Scientist: How does a nanobody grip a helical surface where hydrophobic side chains sit beside positively charged lysine and arginine? That is the problem on coenzyme PQQ synthesis protein D (PqqD) from Pseudonocardiaceae.

The target is: MSTEQATRIAVGPIRAVNENEYVATVDGGEHRVLLPHWLLAKLVAREYCQDELDGPRAVEAAVRALVEVHPGRPLPDVIEVDRLVRAEHDYLDHLASRLCRH

The starting nanobody is: QVQLQESGGGLEQAGDSLRLSCAASGLTSNIVLAGWFRQAPGKEREFVAYINVSSGRTYYTNSVKGRFTISRDNAKNTVYLQMNSLKPEDTAVYYCARETTSYRSGSFGGFDYWGQGTQVTVSS

Here is the predicted structure of the unmutated complex.
Amino acid sequence: MSTEQATRIAVGPIRAVNENEYVATVDGGEHRVLLPHWLLAKLVAREYCQDELDGPRAVEAAVRALVEVHPGRPLPDVIEVDRLVRAEHDYLDHLASRLCRH
Amino acid sequence: QVQLQESGGGLEQAGDSLRLSCAASGLTSNIVLAGWFRQAPGKEREFVAYINVSSGRTYYTNSVKGRFTISRDNAKNTVYLQMNSLKPEDTAVYYCARETTSYRSGSFGGFDYWGQGTQVTVSS
Repeated sequence: MSTEQATRIAVGPIRAVNENEYVATVDGGEHRVLLPHWLLAKLVAREYCQDELDGPRAVEAAVRALVEVHPGRPLPDVIEVDRLVRAEHDYLDHLASRLCRH
Repeated sequence: QVQLQESGGGLEQAGDSLRLSCAASGLTSNIVLAGWFRQAPGKEREFVAYINVSSGRTYYTNSVKGRFTISRDNAKNTVYLQMNSLKPEDTAVYYCARETTSYRSGSFGGFDYWGQGTQVTVSS
């Protein structure tokens, strides 16, 4: 149910503002996604996914994981990935699961 | 109890090299990631380098790529940071850290164990 909703949302285009911040279009609305470079590097270093992982792929996974853990809630204007990983026990598991999907 | 001890910090001139060491004692099972962070006065602590303990793969923040090398000696439970071509902007307290399988620890960046830090000062 929540996995299907997270898979069906349209995520993209995604552009980098700098190495710590992106703007993602989700179902036609723009959202700021704060994904610090140290967190991206950590996700890569833990090898959650065997494939190459870059900022845009990680941002897409982060948005879809948020929809999975908070189904039916509107996405916030600013998505703080580090805060979600620390505050939401299940968020990292969902994020890690989606890092290997397309 | 796991304890991390940094050593090798000091005062260097720009262009010089310095090698930091981080020895771990106590129980070290389930360590996934080891890393170095740094914190300059008035700034937030920032990531410098990670090494996956199992695979040996390394990852660096952009400002140190090509100049710094993280390595490990698993037999000695020690992680190293070789810092070449030092710049004044590398001046900071350097902390080593080790992470277990859980990201949810209360420490910075999710690392479970931290050293006390070693000062590196690079004069121009």

Colleague: All the structures and binding outcomes here come from computation, not measurement. Numbering runs sequentially along each chain, without an antibody scheme. Each round is compared with the baseline, the best design so far.

Scientist: The first round combines L33F and F111Y. The binder's Leu33, in CDR1, rests against the target's Lys42, Ala45 and Arg46, and its Phe111, in CDR3, against Lys42. Does the pair compromise binding?

Colleague: Yes, predicted binding is weaker, and no reliable pose emerges. Both side chains grow, so crowding near the target's Lys42 is plausible, but neither can be singled out.

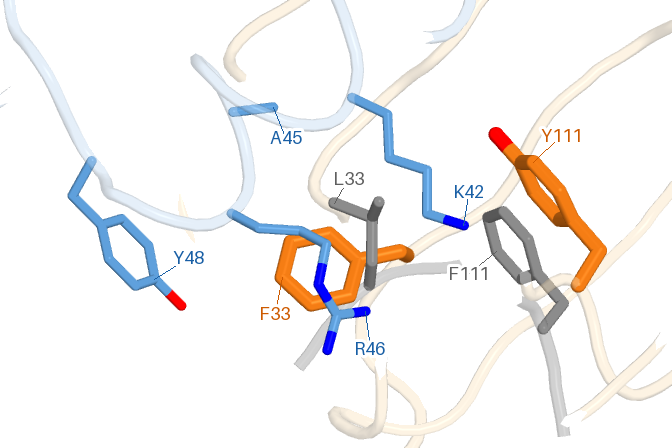
L33F and F111Y near the target's Lys42, Ala45 and Arg46, with old side chains gray, new ones orange and target residues blue. Throughout, dashed lines are the polar contacts of just the one model drawn; the text goes by what most predictions agree on, which may be fewer bonds.

Scientist: Tyr50, in CDR2, hydrogen-bonds to the backbone of the target's Trp38 and touches Ala41, Lys42 and Ala45. What is the net effect of Y50R?

Colleague: A large predicted loss, with the binder's placement uncertain. Arginine probably suffers from bringing positive charge against two alanines and a lysine.

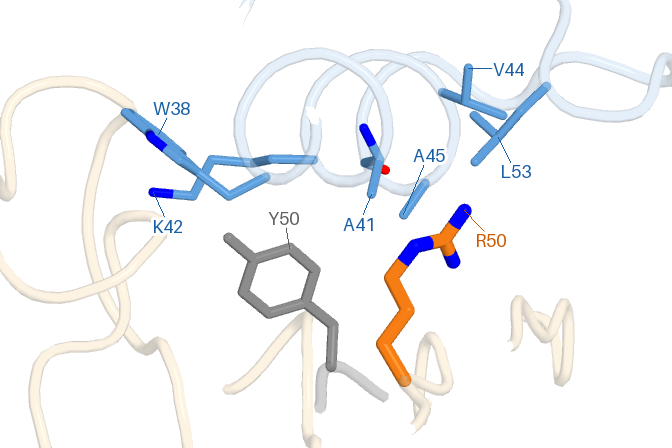
Y50R beside the target's Trp38, Ala41, Lys42 and Ala45.

Scientist: Y50H changes that same tyrosine, together with T101G in CDR3, where the threonine's backbone bonds to the target's Arg46. Should this variant bind worse?

Colleague: No, it should bind about as well. His50 touches the target's Trp38 and Ala41 without the tyrosine's hydrogen bond, which suggests that bond is dispensable. Gly101 keeps its bond to Arg46, which needs no side chain.

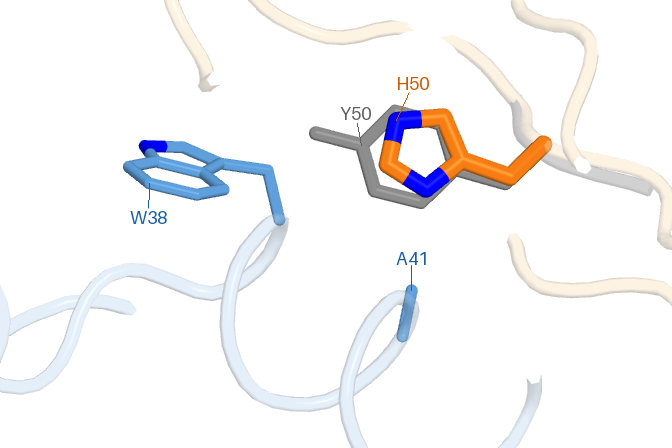
Y50H by the target's Trp38 and Ala41, with the old binder laid onto the new pose.

Scientist: Asn52, in CDR2, hydrogen-bonds to the backbone of the target's Ala45. Is it true that N52K binds more poorly?

Colleague: No, predicted binding is comparable. Lys52 gives up that bond and lies against the target's Tyr48, while the binder's Phe108 gains a backbone bond to Lys42. The binder's Val32 and Tyr103 lose contacts, so gains and losses may cancel.

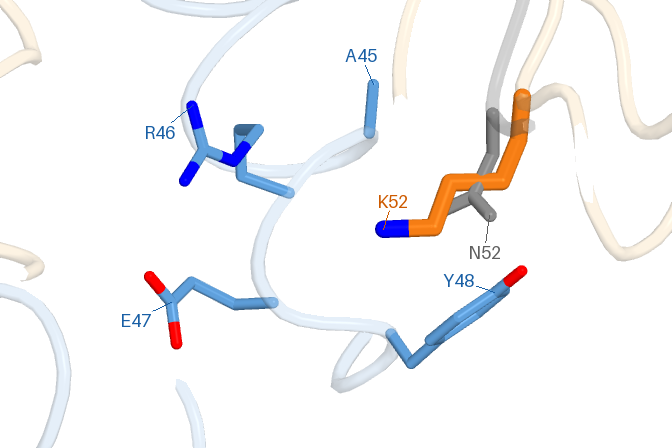
N52K near the target's Ala45 and Tyr48.

Scientist: Tyr59, in CDR2, touches the target's Val44 and Ala45 and bonds to Val44's backbone. Gly110, in CDR3, grazes Lys42. Do Y59F and G110H weaken or strengthen the grip?

Colleague: Neither, the modelled grip is essentially unchanged. Phe59 lacks the hydroxyl but spreads across the target's Ala41, Val44, Ala45 and Leu53, and His110 makes a backbone bond to Lys42. Those contacts may offset the lost bond.

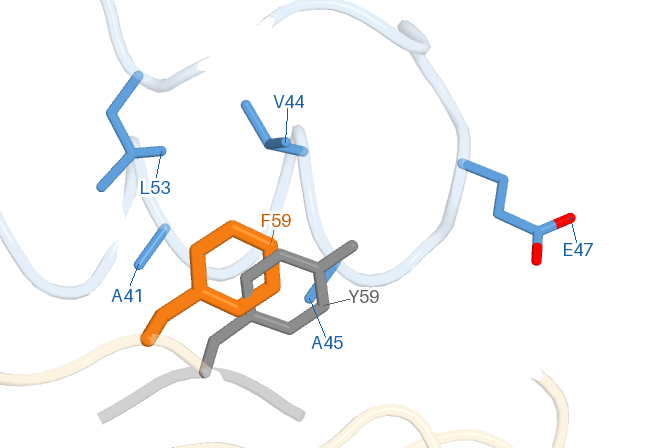
Y59F among the target's Ala41, Val44, Ala45 and Leu53.

Scientist: Arg57, in CDR2, only brushes the target's Glu47, and Gly109, in CDR3, has a backbone bond to Lys42. Does the R57S and G109P variant outperform the baseline?

Colleague: Yes, it is predicted to, and it becomes the baseline. Pro109 keeps the bond and adds contact with the target's Trp38, Leu39 and Arg86. Ser57 merely skims Tyr48, but the binder's Ser55 now meets that ring, and its Asn52 and Tyr59 bond to the backbones of Arg46 and Gln50. Proline may stiffen CDR3 and serine may let CDR2 settle, though their shares cannot be separated.

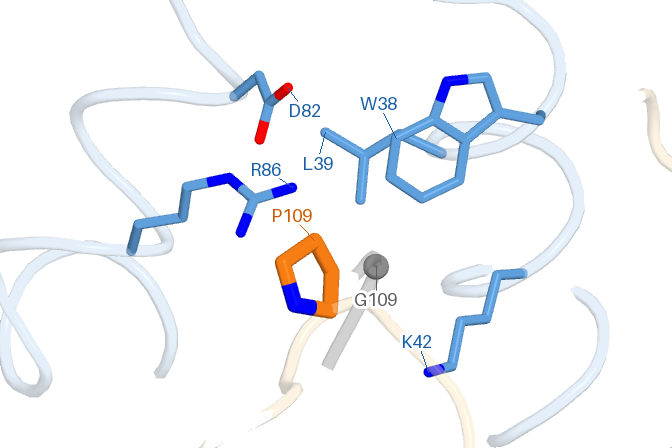
G109P beside the target's Trp38, Leu39, Lys42 and Arg86.

Scientist: Next are Y50W and S57N. Tyr50 still bonds to the target's Trp38 and covers Ala41, Lys42 and Ala45, while Ser57 skims Tyr48. Do they compromise binding?

Colleague: Yes, in the prediction. Trp50 covers the same residues without the hydrogen bond, and Asn57 has no lasting contact. The binder's recent bonds to Arg46 and Gln50 disappear, although Tyr59 regains its bond to Val44. The larger ring may displace CDR2, but the asparagine could also contribute.

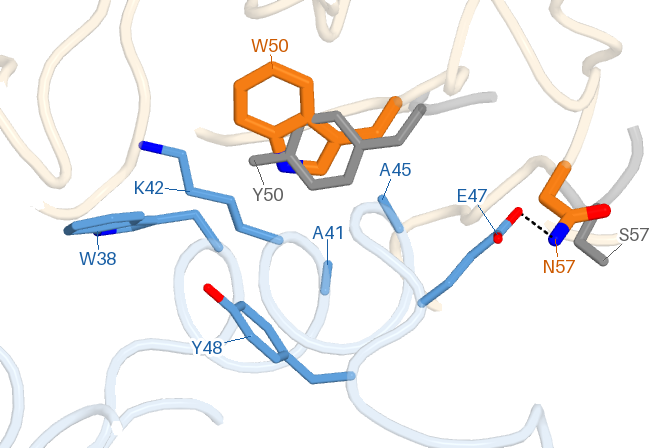
Y50W and S57N near the target's Ala41, Lys42, Ala45 and Tyr48.

Scientist: What is the net effect of Y50V alone, removing that ring and its bond to the target's Trp38?

Colleague: A predicted gain, so it is carried forward. Val50 touches only the target's Ala45. In the binder's framework, Phe37 now reaches Trp38 and Thr61 bonds to Glu19, although Pro109 loses its hold on Lys42 and Arg86, and Phe108 leaves Leu92. I infer that a compact hydrophobic residue lets the framework sit closer.

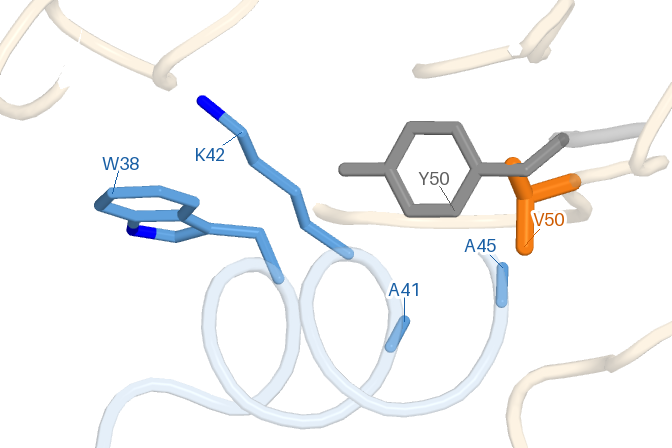
Y50V facing the target's Trp38, Ala41, Lys42 and Ala45.

Scientist: Gly110 now has a backbone bond to the target's Lys42. Should G110S bind worse?

Colleague: No, it should bind about the same. Ser110 keeps the bond, as expected for a main-chain interaction. The binder's Phe108 and Pro109 pick up contacts with no clear predicted benefit, so glycine stays.

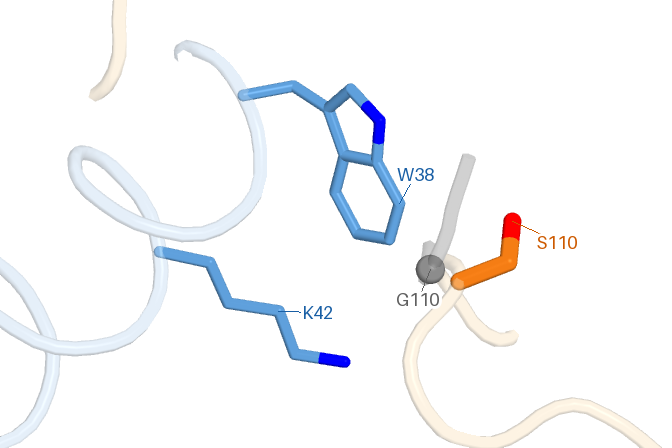
G110S near the target's Trp38 and Lys42.

Scientist: Asn52 bonds to the backbone of the target's Ala45, and Ser57 lightly touches Tyr48. Is it true that N52D with S57R binds more poorly?

Colleague: Yes, far more poorly by prediction, with no dependable pose. Aspartate cannot donate a hydrogen bond to a backbone carbonyl and may repel it. Arg57 was present in the starting design, which makes the aspartate more suspect without proving it responsible.

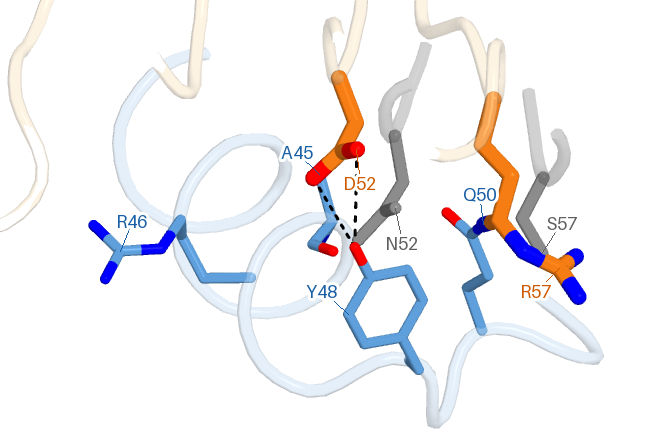
N52D and S57R near the target's Ala45, Arg46, Tyr48 and Gln50.

Scientist: N52L replaces the same asparagine, and E99Y replaces a CDR3 glutamate that forms salt bridges with the target's Lys42 and Arg46. Do they weaken or strengthen the grip?

Colleague: They weaken the predicted grip greatly, and the pose is unresolved. Leucine offers no hydrogen bond, and tyrosine no negative charge. Since Lys52 was tolerated without the asparagine's bond, I suspect the lost salt bridges, though neither replacement is isolated.

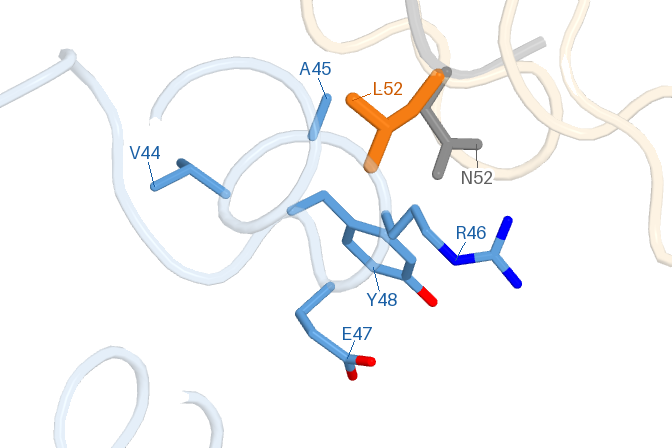
N52L near the target's Ala45, Arg46 and Tyr48, with the variant laid onto the earlier design's pose.

Scientist: Tyr59 now lies across the target's Val44, Ala45, Glu52 and Leu53 and bonds to Gln50's backbone. Tyr103, in CDR3, touches Lys42, Arg46 and Leu92. Does Y59K with Y103S outperform the baseline?

Colleague: No, it is predicted to fall far short. The binder shifts, Lys59 reaches only the target's Ala41, and Ser103 hardly meets Arg46. Removing both rings strips away broad contact surfaces, which probably explains the loss.

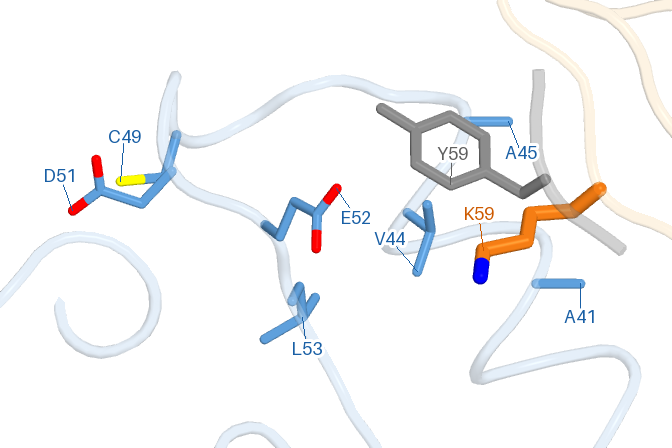
Y59K near the target's Ala41, Val44, Glu52 and Leu53.

Scientist: Ser107, in CDR3, has no persistent target contact. Does S107T compromise binding?

Colleague: No, it matches the baseline in the prediction and is left aside. Thr107 also stays clear, so its extra methyl presumably has nothing to meet.

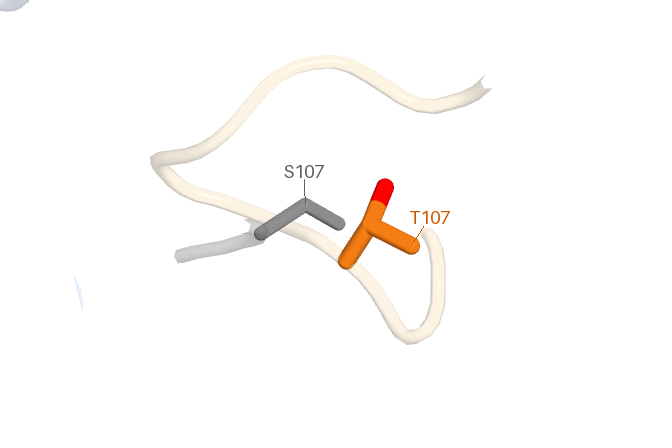
S107T, with no target residue close enough to be drawn.

Scientist: What is the net effect of L33F with Y59H? Leu33 sits against the target's Lys42, Ala45 and Arg46, and Tyr59 spans the patch from Val44 to Leu53.

Colleague: A large predicted loss. Phe33 keeps leucine's partners, but the pose moves, His59 touches only the target's Ala41, and the binder's Val50 leaves Ala45. Histidine may be too small and polar for this patch, or Phe33 may push the binder away.

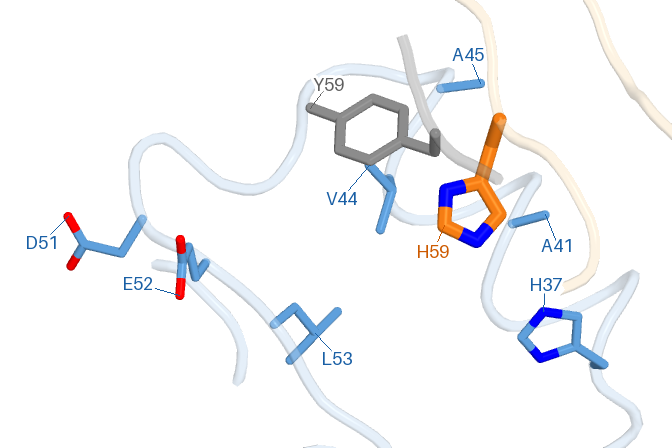
Y59H near the target's Ala41, Val44, Ala45 and Leu53.

Scientist: Ser57 skims the target's Tyr48, and Ser105, in CDR3, skims Val85 and Arg86. Should S57G with S105D bind worse?

Colleague: Yes, it should. Gly57 still brushes Tyr48, and Asp105 forms no steady contact, even with Arg86. The binder's Phe108 actually gains hydrophobic partners, so the contacts don't explain this result.

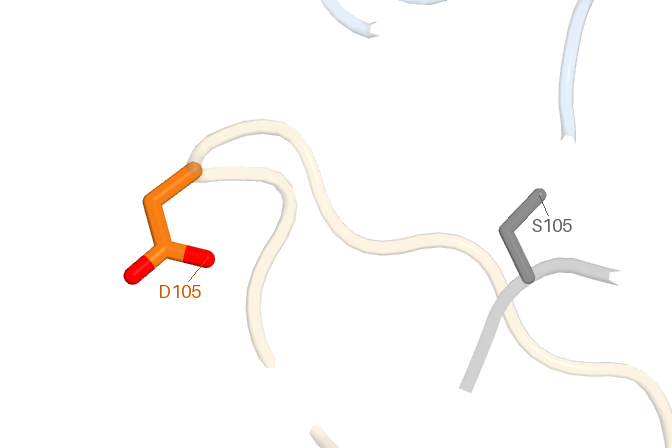
S105D with the old binder laid onto the new pose and no target residue close enough to be drawn.

Scientist: Leu33 lies against the target's Ala45 and the positively charged Lys42 and Arg46. Is it true that L33E binds more poorly?

Colleague: Yes, predicted binding is much poorer, with no trustworthy pose. Leucine probably fits against the alanine and the hydrocarbon stems of those charged residues. A carboxylate there would be costly to bury and might repel the binder's Glu99.

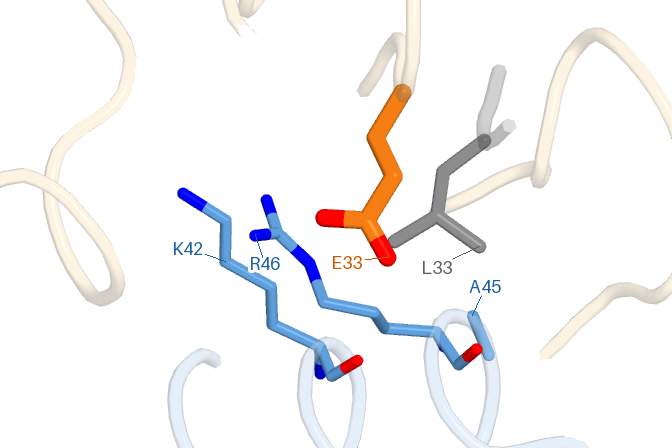
L33E beside the target's Lys42, Ala45 and Arg46.

Scientist: Glu99 pairs with the target's Lys42 and Arg46, and Tyr103 touches both of them and Leu92. Do E99D and Y103R weaken or strengthen the grip?

Colleague: They strengthen the predicted grip, and both are kept. Asp99 retains the salt bridges, while Arg103 has no stable contact. The binder's Tyr59 adds the target's Asp51, though Val32 leaves Arg46 and Thr61 leaves Glu19. The shorter acid may fit more snugly, but the contacts do not settle which replacement helps.

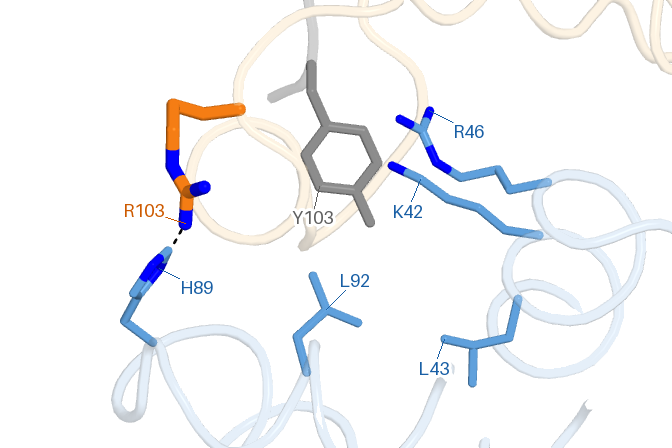
Y103R near the target's Lys42, Arg46 and Leu92.

Scientist: Which design is best overall?

Colleague: That one, carrying Y50V, R57S, E99D, Y103R and G109P. It is predicted to bind far better than the starting nanobody, with moderate confidence in its modelled interface.

Its sequence is: QVQLQESGGGLEQAGDSLRLSCAASGLTSNIVLAGWFRQAPGKEREFVAVINVSSGSTYYTNSVKGRFTISRDNAKNTVYLQMNSLKPEDTAVYYCARDTTSRRSGSFPGFDYWGQGTQVTVSS

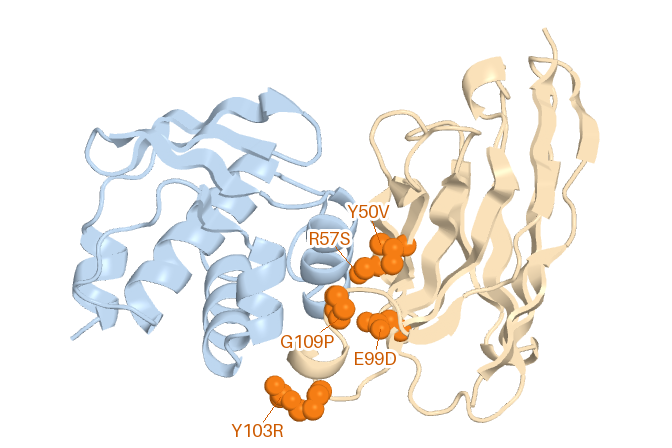
The final complex, with the target pale blue, the binder pale orange and side chains that differ from the start as orange spheres.

Scientist: What does this target want from a binder?

Colleague: The predictions favor a mixed surface built around the target's Lys42, Ala45 and Arg46. The binder supplies an acid at 99 for salt bridges, leucine at 33 against the hydrocarbon portions, and a compact hydrophobic residue at 50 over Ala45. The backbones of its Thr100 and Gly110 add hydrogen bonds.

Aromatic rings cover the flanks. The binder's Tyr59 spans Val44, Ala45 and Leu53, its Phe37 and Phe47 meet Trp38, and its Phe108 lies over Leu39, Leu43, Val85 and Leu92. Asn52 suits the target's exposed backbone at Ala45. Ser57 with Pro109 is favored as a pair, as is Asp99 with Arg103.

The clearest things to avoid are glutamate at 33 and arginine at 50. Evidence from paired replacements also argues against large rings at 33, tryptophan at 50, aspartate or leucine at 52, lysine or histidine at 59, and losing the acid at 99.